Designing a minibinder for Arabidopsis early nodulin-like protein 7

This site on the phytocyanin domain of Arabidopsis thaliana early nodulin-like protein 7 mixes aromatic rings with charged and small polar groups. A binder has to cover the rings without leaving buried polar groups unpaired.

Target sequence: RDFKVGDEFGWRVPLQNDSAVYSHWASSNRFHIGDSLSFVYDKDSVMEVDKWGFYHCNGSDPITAFDNGNSTFDLDRPGLFYFISGSNQHCTSGQRLIVEVMH

Starting binder, 78 residues: QAPRNLTAEPMSDDGFEEKFRVVLDGIQFDVFRMFAETEYEIVPSDKKLEDRELSEEDIAIIVAEVREVAERHRAAQQ

Predicted structure:
């Protein structure tokens, strides 16, 4: 399956009253190898990072980065994938996502 | 048995449900709990230590202290 991250909300700074939007989105879905994630955004970016980068909102050494407004990541292995906005302010405001891919 | 050198302080961060700064035996960790999660994630503050594994004993000591600090912090808000 291809999952649109955040569904209709898309990839953006969470609303003040919904700072957990991406954690809730991830927990409501089940991901398997071969699935993909599509990030849809305007005037922003998305980076796949390691665990350290995710928890520290550090995008200086991303695994993969896009700023093209519609970015797709393939979930090609089991385990955890970490994504942040390339904007530190957006990331620290809750624009980040952990996805667990089942074996 | 000698006491461990352990401190834990709550931190603010809008992107997490809870965040703490922990020092255990001179090494600093950042400890996080995500929204919708019950478990804590322990991450060294120094990127050069990112691959260092914590023992089960050290994990348990950090989590126990963080939970105690969280309770004291909530009580002080009343």
């Amino acid at each position: 399956r291809d999952f649109k991250v955040g569904d209709e909300f898309g990839w953006r700074v969470p609303l003040q009253n919904d700072s957990a939007v991406y954690s809730h989105w991830a927990s409501s879905n089940r991901f398997h190898i071969g699935d993909s994630l599509s990030f849809v955004y305007d005037k922003d970016s998305v980076m796949e990072v390691d665990k350290w980068g995710f928890y520290h909102c550090n995008g200086s050494d991303p695994i993969t980065a896009f700023d093209n407004g519609n970015s797709t990541f393939d979930l090609d292995r089991p385990g955890l994938f970490y994504f942040i906005s390339g904007s530190n302010q957006h990331c620290t405001s809750g624009q980040r996502l952990i996805v667990e891919v089942m074996h | 048995q000698a006491p461990r050198n352990l401190t834990a302080e709550p931190m603010s961060d809008d992107g997490f449900e809870e965040k703490f700064r922990v020092v255990l035996d001179g090494i600093q960790f950042d400890v996080f709990r995500m929204f919708a999660e019950t478990e804590y994630e322990i991450v060294p503050s120094d990127k050069k230590l990112e691959d260092r594994e914590l023992s089960e004993e050290d994990i348990a000591i950090i989590v126990a202290e963080v939970r105690e600090v969280a309770e004291r912090h909530r009580a002080a808000q009343q």

All structures and binding changes here are computed, not measured. Each mutant is compared with the template, the best design so far.

1. Binder Gly15 forms a backbone hydrogen bond with target Thr92, while binder Ala36 has no steady contact. Does G15W+A36N improve binding? No, it is predicted to be worse. No reliable pose emerges. The loop may lack room for tryptophan, but neither mutation is tested alone.

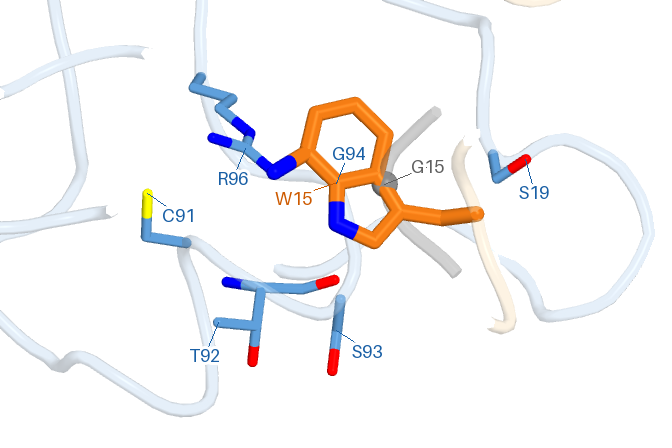
G15W near target Thr92 and Arg96, with the old side chain gray, the new one orange and target residues blue. Dashes in these pictures mark polar contacts in a single prediction; a bond that most other predictions lack is treated as absent in the text.

2. Binder Phe32, on the third strand, rests against target Tyr55. Where should F32I rank? Level with the template, by prediction. Isoleucine still meets Tyr55, suggesting that a nonaromatic hydrophobe can serve. Elsewhere, binder Asp13 loses its salt bridge to target Arg96, and binder Phe16 changes partners.

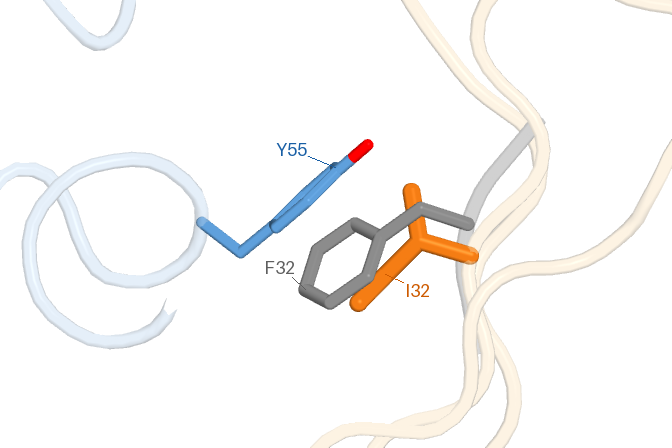
F32I beside target Tyr55.

3. Binder loop residue Ser45 grazes target Trp52 and His56. Is the S45A mutant a weaker or stronger partner? Neither, the model suggests. Alanine makes the same glancing contact, so the hydroxyl seems dispensable.

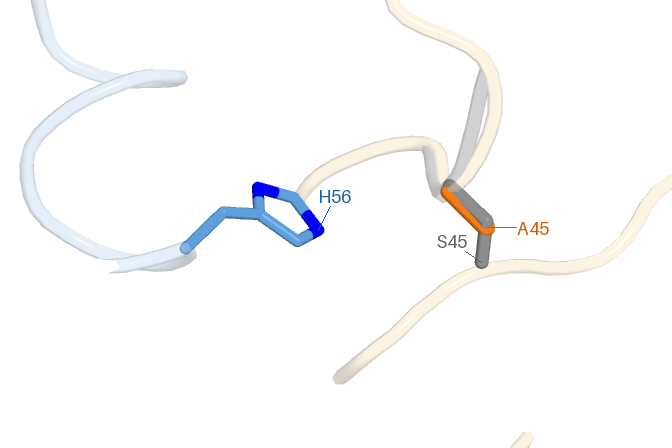
S45A beside target His56.

4. Binder Phe35, in a loop, lies against target Ala20, while binder Lys19, Gln28 and Leu49 lack steady contacts. What happens with K19A+Q28E+F35H+L49E? Predicted binding is roughly unchanged. His35 keeps the Ala20 contact and hydrogen-bonds to target His24, but binder Val43 leaves target Trp52. Gains and losses may cancel.

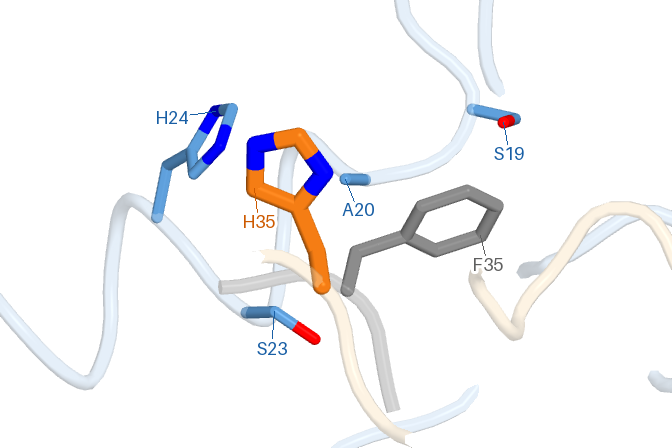
F35H near target Ala20 and His24.

5. Binder Phe32 contacts target Tyr55. Binder Asp14, Ile42 and Ser45 only brush the target, near its Thr92, Lys51 and Trp52, respectively. Does D14H+F32W+I42Q+S45Y bind better? No, it is computed to be far worse. The binder has no dependable placement. Larger rings could crowd the target's aromatic helix, though no single mutation can be blamed.

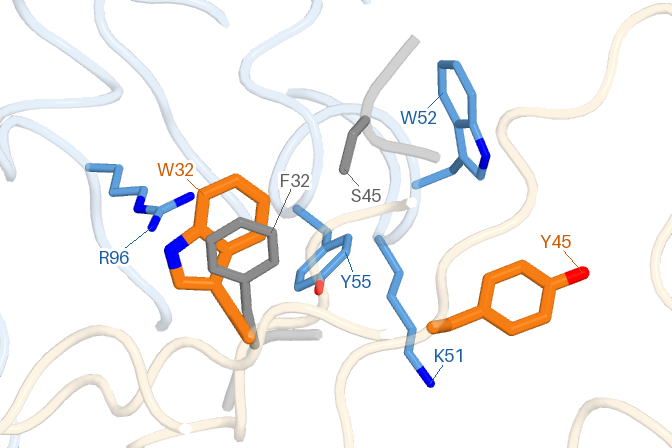
S45Y and F32W near target Trp52 and Tyr55, with the old binder laid onto the new pose.

6. Binder Asp30 hydrogen-bonds to target His56. On the next strand, Glu41 contacts target Tyr55 and forms a salt bridge with target Lys51. How should D30V+E41F rank? Below the template, according to the model. The pose is uncertain, but neither new side chain can make those polar interactions, a plausible cause.

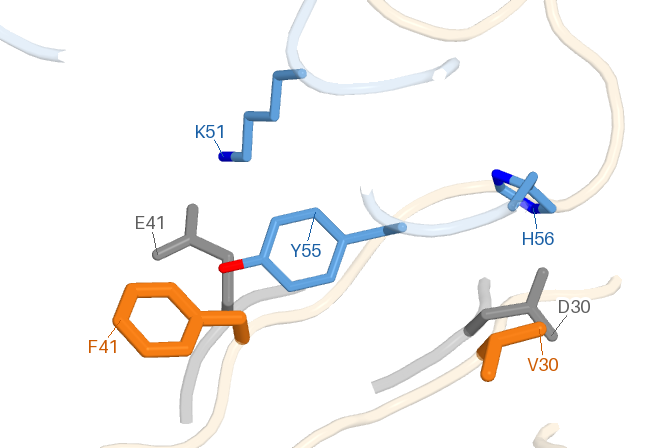
E41F and D30V near target Lys51, Tyr55 and His56.

7. Binder loop residue Asp14 skims target Ser19, Thr92 and Ser93. Does D14E make a weaker or stronger partner? Stronger, the prediction says, and this mutant becomes the template. Glu14 gains a backbone-mediated hydrogen bond with Ser19. The charge is unchanged, so the longer side chain may let the loop settle more favorably.

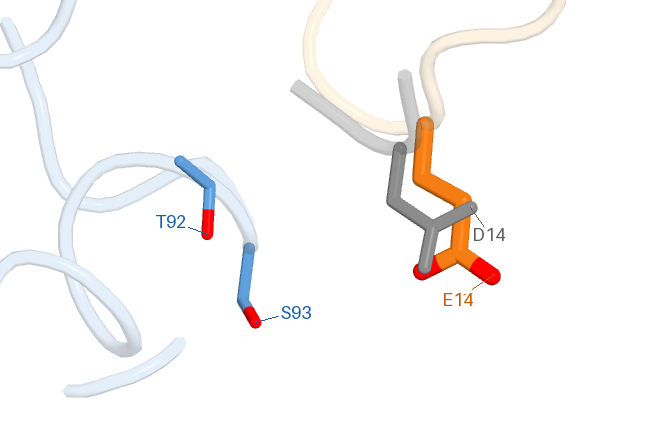
D14E near target Thr92 and Ser93.

8. In the binder's loops, Gly15 now grazes target Thr92, Gly94 and Arg96, and Phe16 leans on target Tyr55 and Arg96. Binder Tyr40 has no steady partner, while binder Glu50 touches target Trp52 near target Asp50. What happens with G15P+F16S+Y40W+E50K? Predicted binding improves slightly, and all four mutations carry forward. Binder Lys50 keeps the Trp52 contact and pairs with Asp50, replacing repulsion with attraction. Binder Pro15 meets target Ser93, Ser16 makes only light contact, and binder Glu17 and Met34 engage target Arg96. The charge reversal plausibly helps, but its share is not isolated.

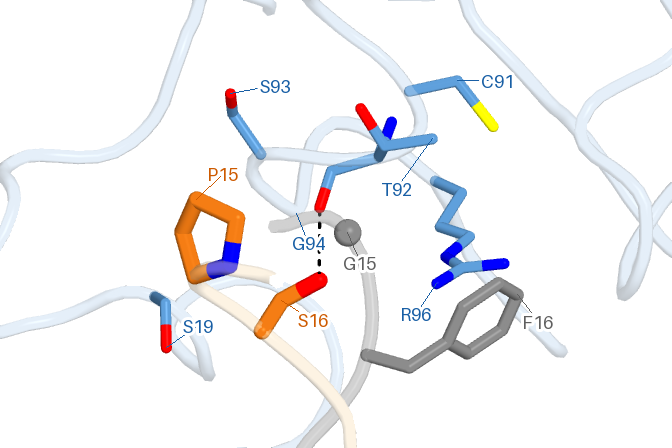
F16S and G15P near target Ser93 and Arg96, with the old binder laid onto the new pose.

9. Binder Met34, on the third strand, nestles against target Phe54, Tyr55 and Arg96. Binder Ser16 and Glu37 make faint contacts, and Phe20 has no steady one. Does S16F+F20L+M34E+E37R bind better? No, the prediction is far worse. No trustworthy pose results. Placing a carboxylate against the target's rings may be costly, although the other mutations could contribute.

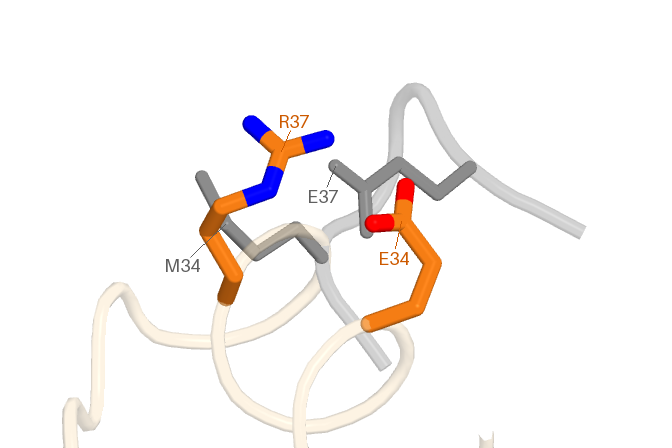
M34E and E37R, with the old binder laid onto the new pose and no target residue close enough to draw.

10. Binder Pro15 sits against target Ser93, and Ser16 brushes the same area. Binder Arg52 and His73 lack steady contacts. Where should P15H+S16L+R52V+H73K rank? Probably below the template in predicted binding. His15 hydrogen-bonds to the target's Thr92 backbone and Leu16 meets target Ser19, while binder Met34 loses target Arg96. These contacts do not clearly explain a decline.

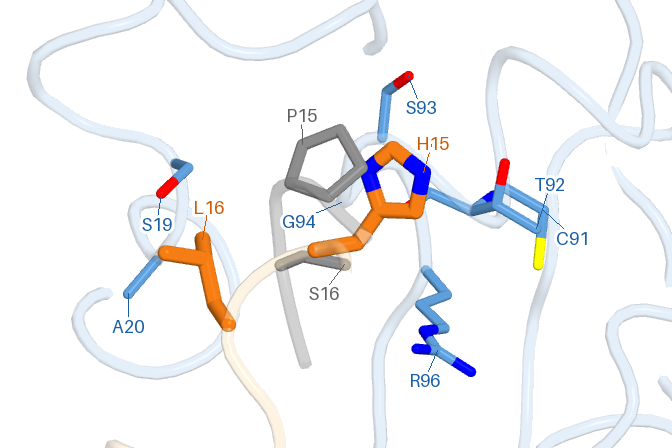
P15H and S16L near target Ser19, Thr92 and Ser93.

11. Binder Glu17, on the second strand, forms a salt bridge with target Arg96, while binder Glu37 skims target Tyr55 and Ile98. Is E17L+E37Q a weaker or stronger partner? Stronger, as modelled, so it becomes the template. Leu17 lies against Arg96, binder Glu14 takes over the salt bridge, and Gln37 has no steady contact. Arginine has a hydrocarbon stem and a charged tip, so this arrangement may satisfy both, though the two mutations' effects cannot be separated.

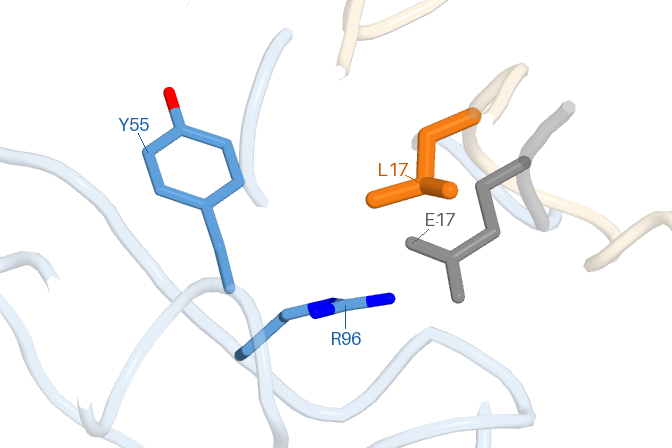
E17L beside target Tyr55 and Arg96.

12. Binder Val43, on the fourth strand, touches target Lys51, Trp52, Tyr55 and His56. What happens with V43W? Predicted binding gets far weaker. The model finds no convincing pose, and the likely reason is that an indole is too bulky for the space valine fills.

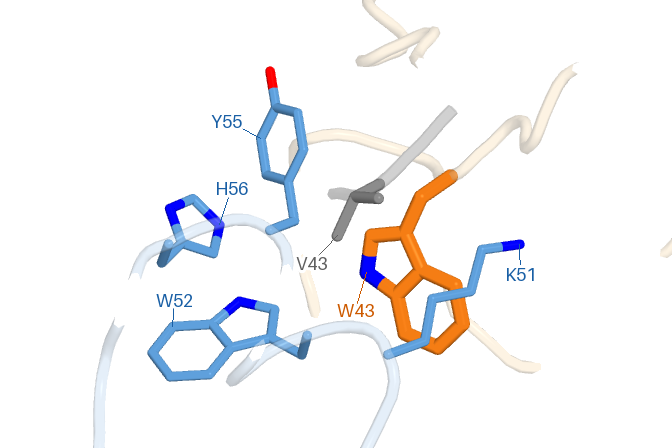
V43W among target Lys51, Trp52, Tyr55 and His56.

13. Binder Glu14 touches target Thr92 and pairs with target Arg96, while binder Phe32 rests on target Tyr55. Does E14Q+F32S bind better? No, it is expected to bind far worse. Gln14 keeps a hydrogen bond to Arg96 but no salt bridge, and Ser32 hardly reaches Tyr55. Binder Met34 also loses Tyr55, and binder Val43 loses target Trp52. Lost charge pairing and thinner hydrophobic cover may both matter.

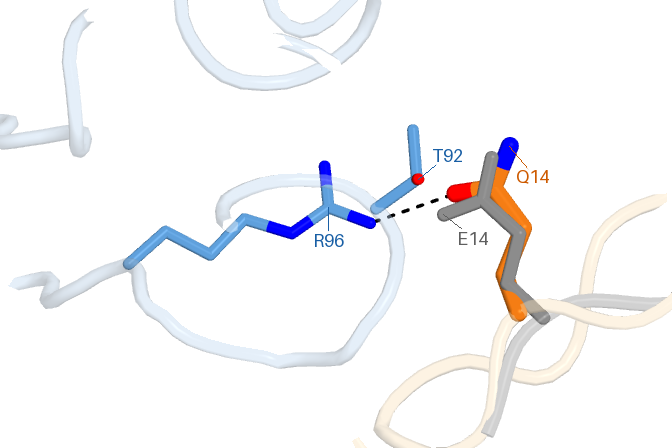
E14Q beside target Thr92 and Arg96.

14. Binder Pro15 contacts target Ser19 and Ser93, and binder Met34 lies on target Phe54 and Tyr55. How should P15H+M34Y rank? About level with the template, by computation. His15 forms a backbone hydrogen bond with target Thr92. Tyr34 gives up Tyr55 but touches target Ser23, Phe54 and Ile98 and hydrogen-bonds to the target's Arg96 backbone. This looks like an even trade, and the template stays.

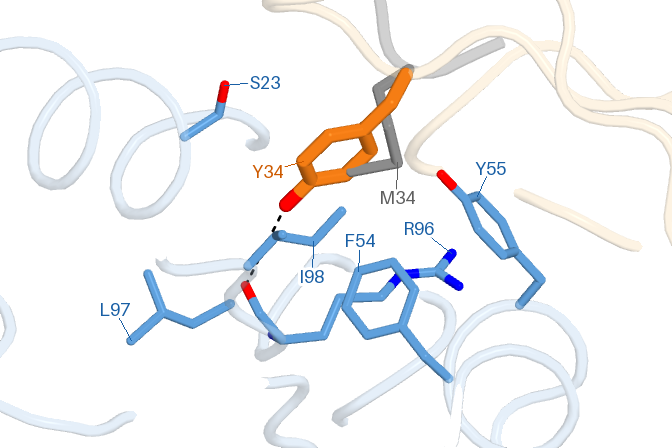
M34Y near target Ser23, Phe54, Arg96 and Ile98.

15. Binder loop residue Arg52 has no lasting contact with the target. Does R52V make a weaker or stronger partner? Probably weaker, the model suggests. Valine makes no steady contact either, and added contacts at binder Pro15 and Ser16 do not explain the result.

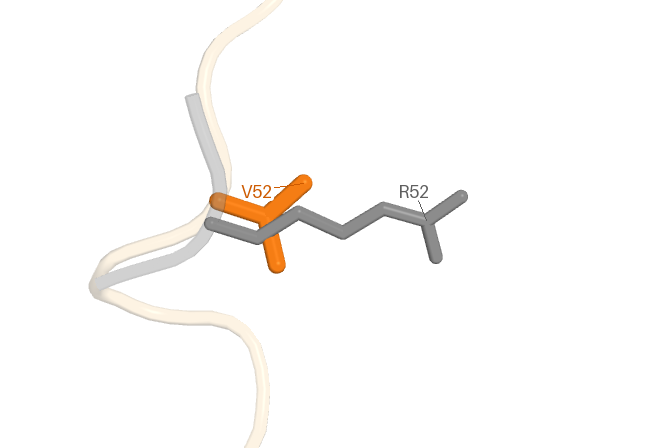
R52V, with no target residue close enough to draw.

16. Binder Val43 still sits among target Lys51, Trp52, Tyr55 and His56. What happens with V43F? Predicted binding probably weakens. Phe43 reaches the same residues, but binder Pro44 loses its backbone hydrogen bond to Trp52. As with tryptophan, bulk is the likely problem, here perhaps nudging the strand away.

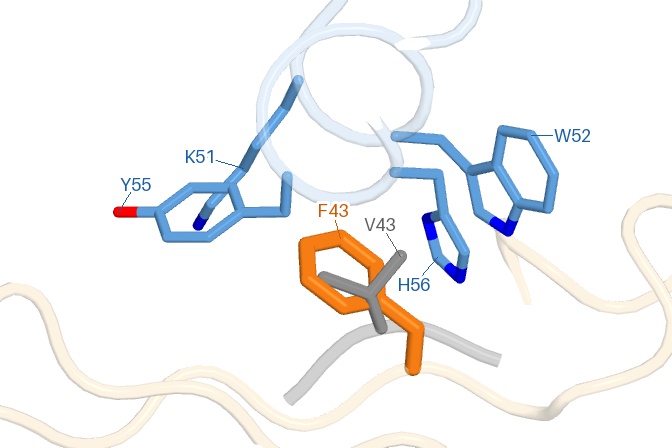
V43F among target Lys51, Trp52, Tyr55 and His56.

The best design is mutant 11, which carries D14E+G15P+F16S+E17L+E37Q+Y40W+E50K. It is predicted to bind far better than the start, with moderate confidence in its modelled interface.

Final sequence: QAPRNLTAEPMSDEPSLEKFRVVLDGIQFDVFRMFAQTEWEIVPSDKKLKDRELSEEDIAIIVAEVREVAERHRAAQQ

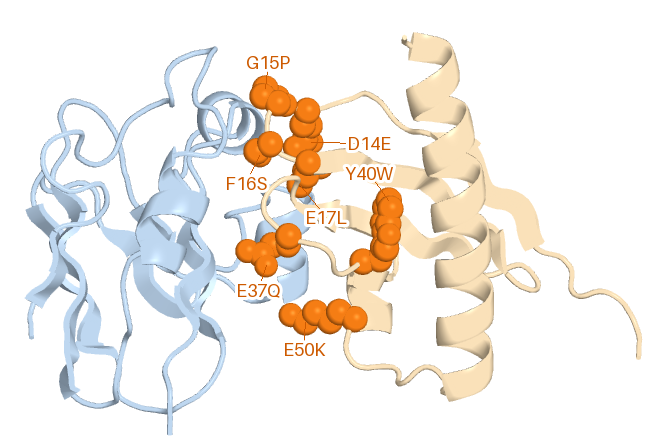
The final complex, with the target pale blue, the binder pale orange and side chains that differ from the start as orange spheres.

The predictions favor binder strands that cover the target's aromatic helix with fitted hydrophobic side chains: phenylalanine or isoleucine at 32, methionine or possibly tyrosine at 34, and compact valine at 43. Polar partners surround this patch. Binder Asp30 meets target His56, Glu41 meets target Lys51, the Pro44 backbone meets target Trp52, and Lys47 and Lys50 pair with target Asp61 and Asp50. Target Arg96 appears best served by binder glutamate at 14 and leucine at 17, with binder Pro15 against target Ser93.

The predictions disfavor aromatic bulk at binder position 43, and probably valine at 52. Combined mutants also argue, less directly, against serine at 32, charge at 34, tryptophan at 15 or 32, and removing the acids at 14, 30 and 41.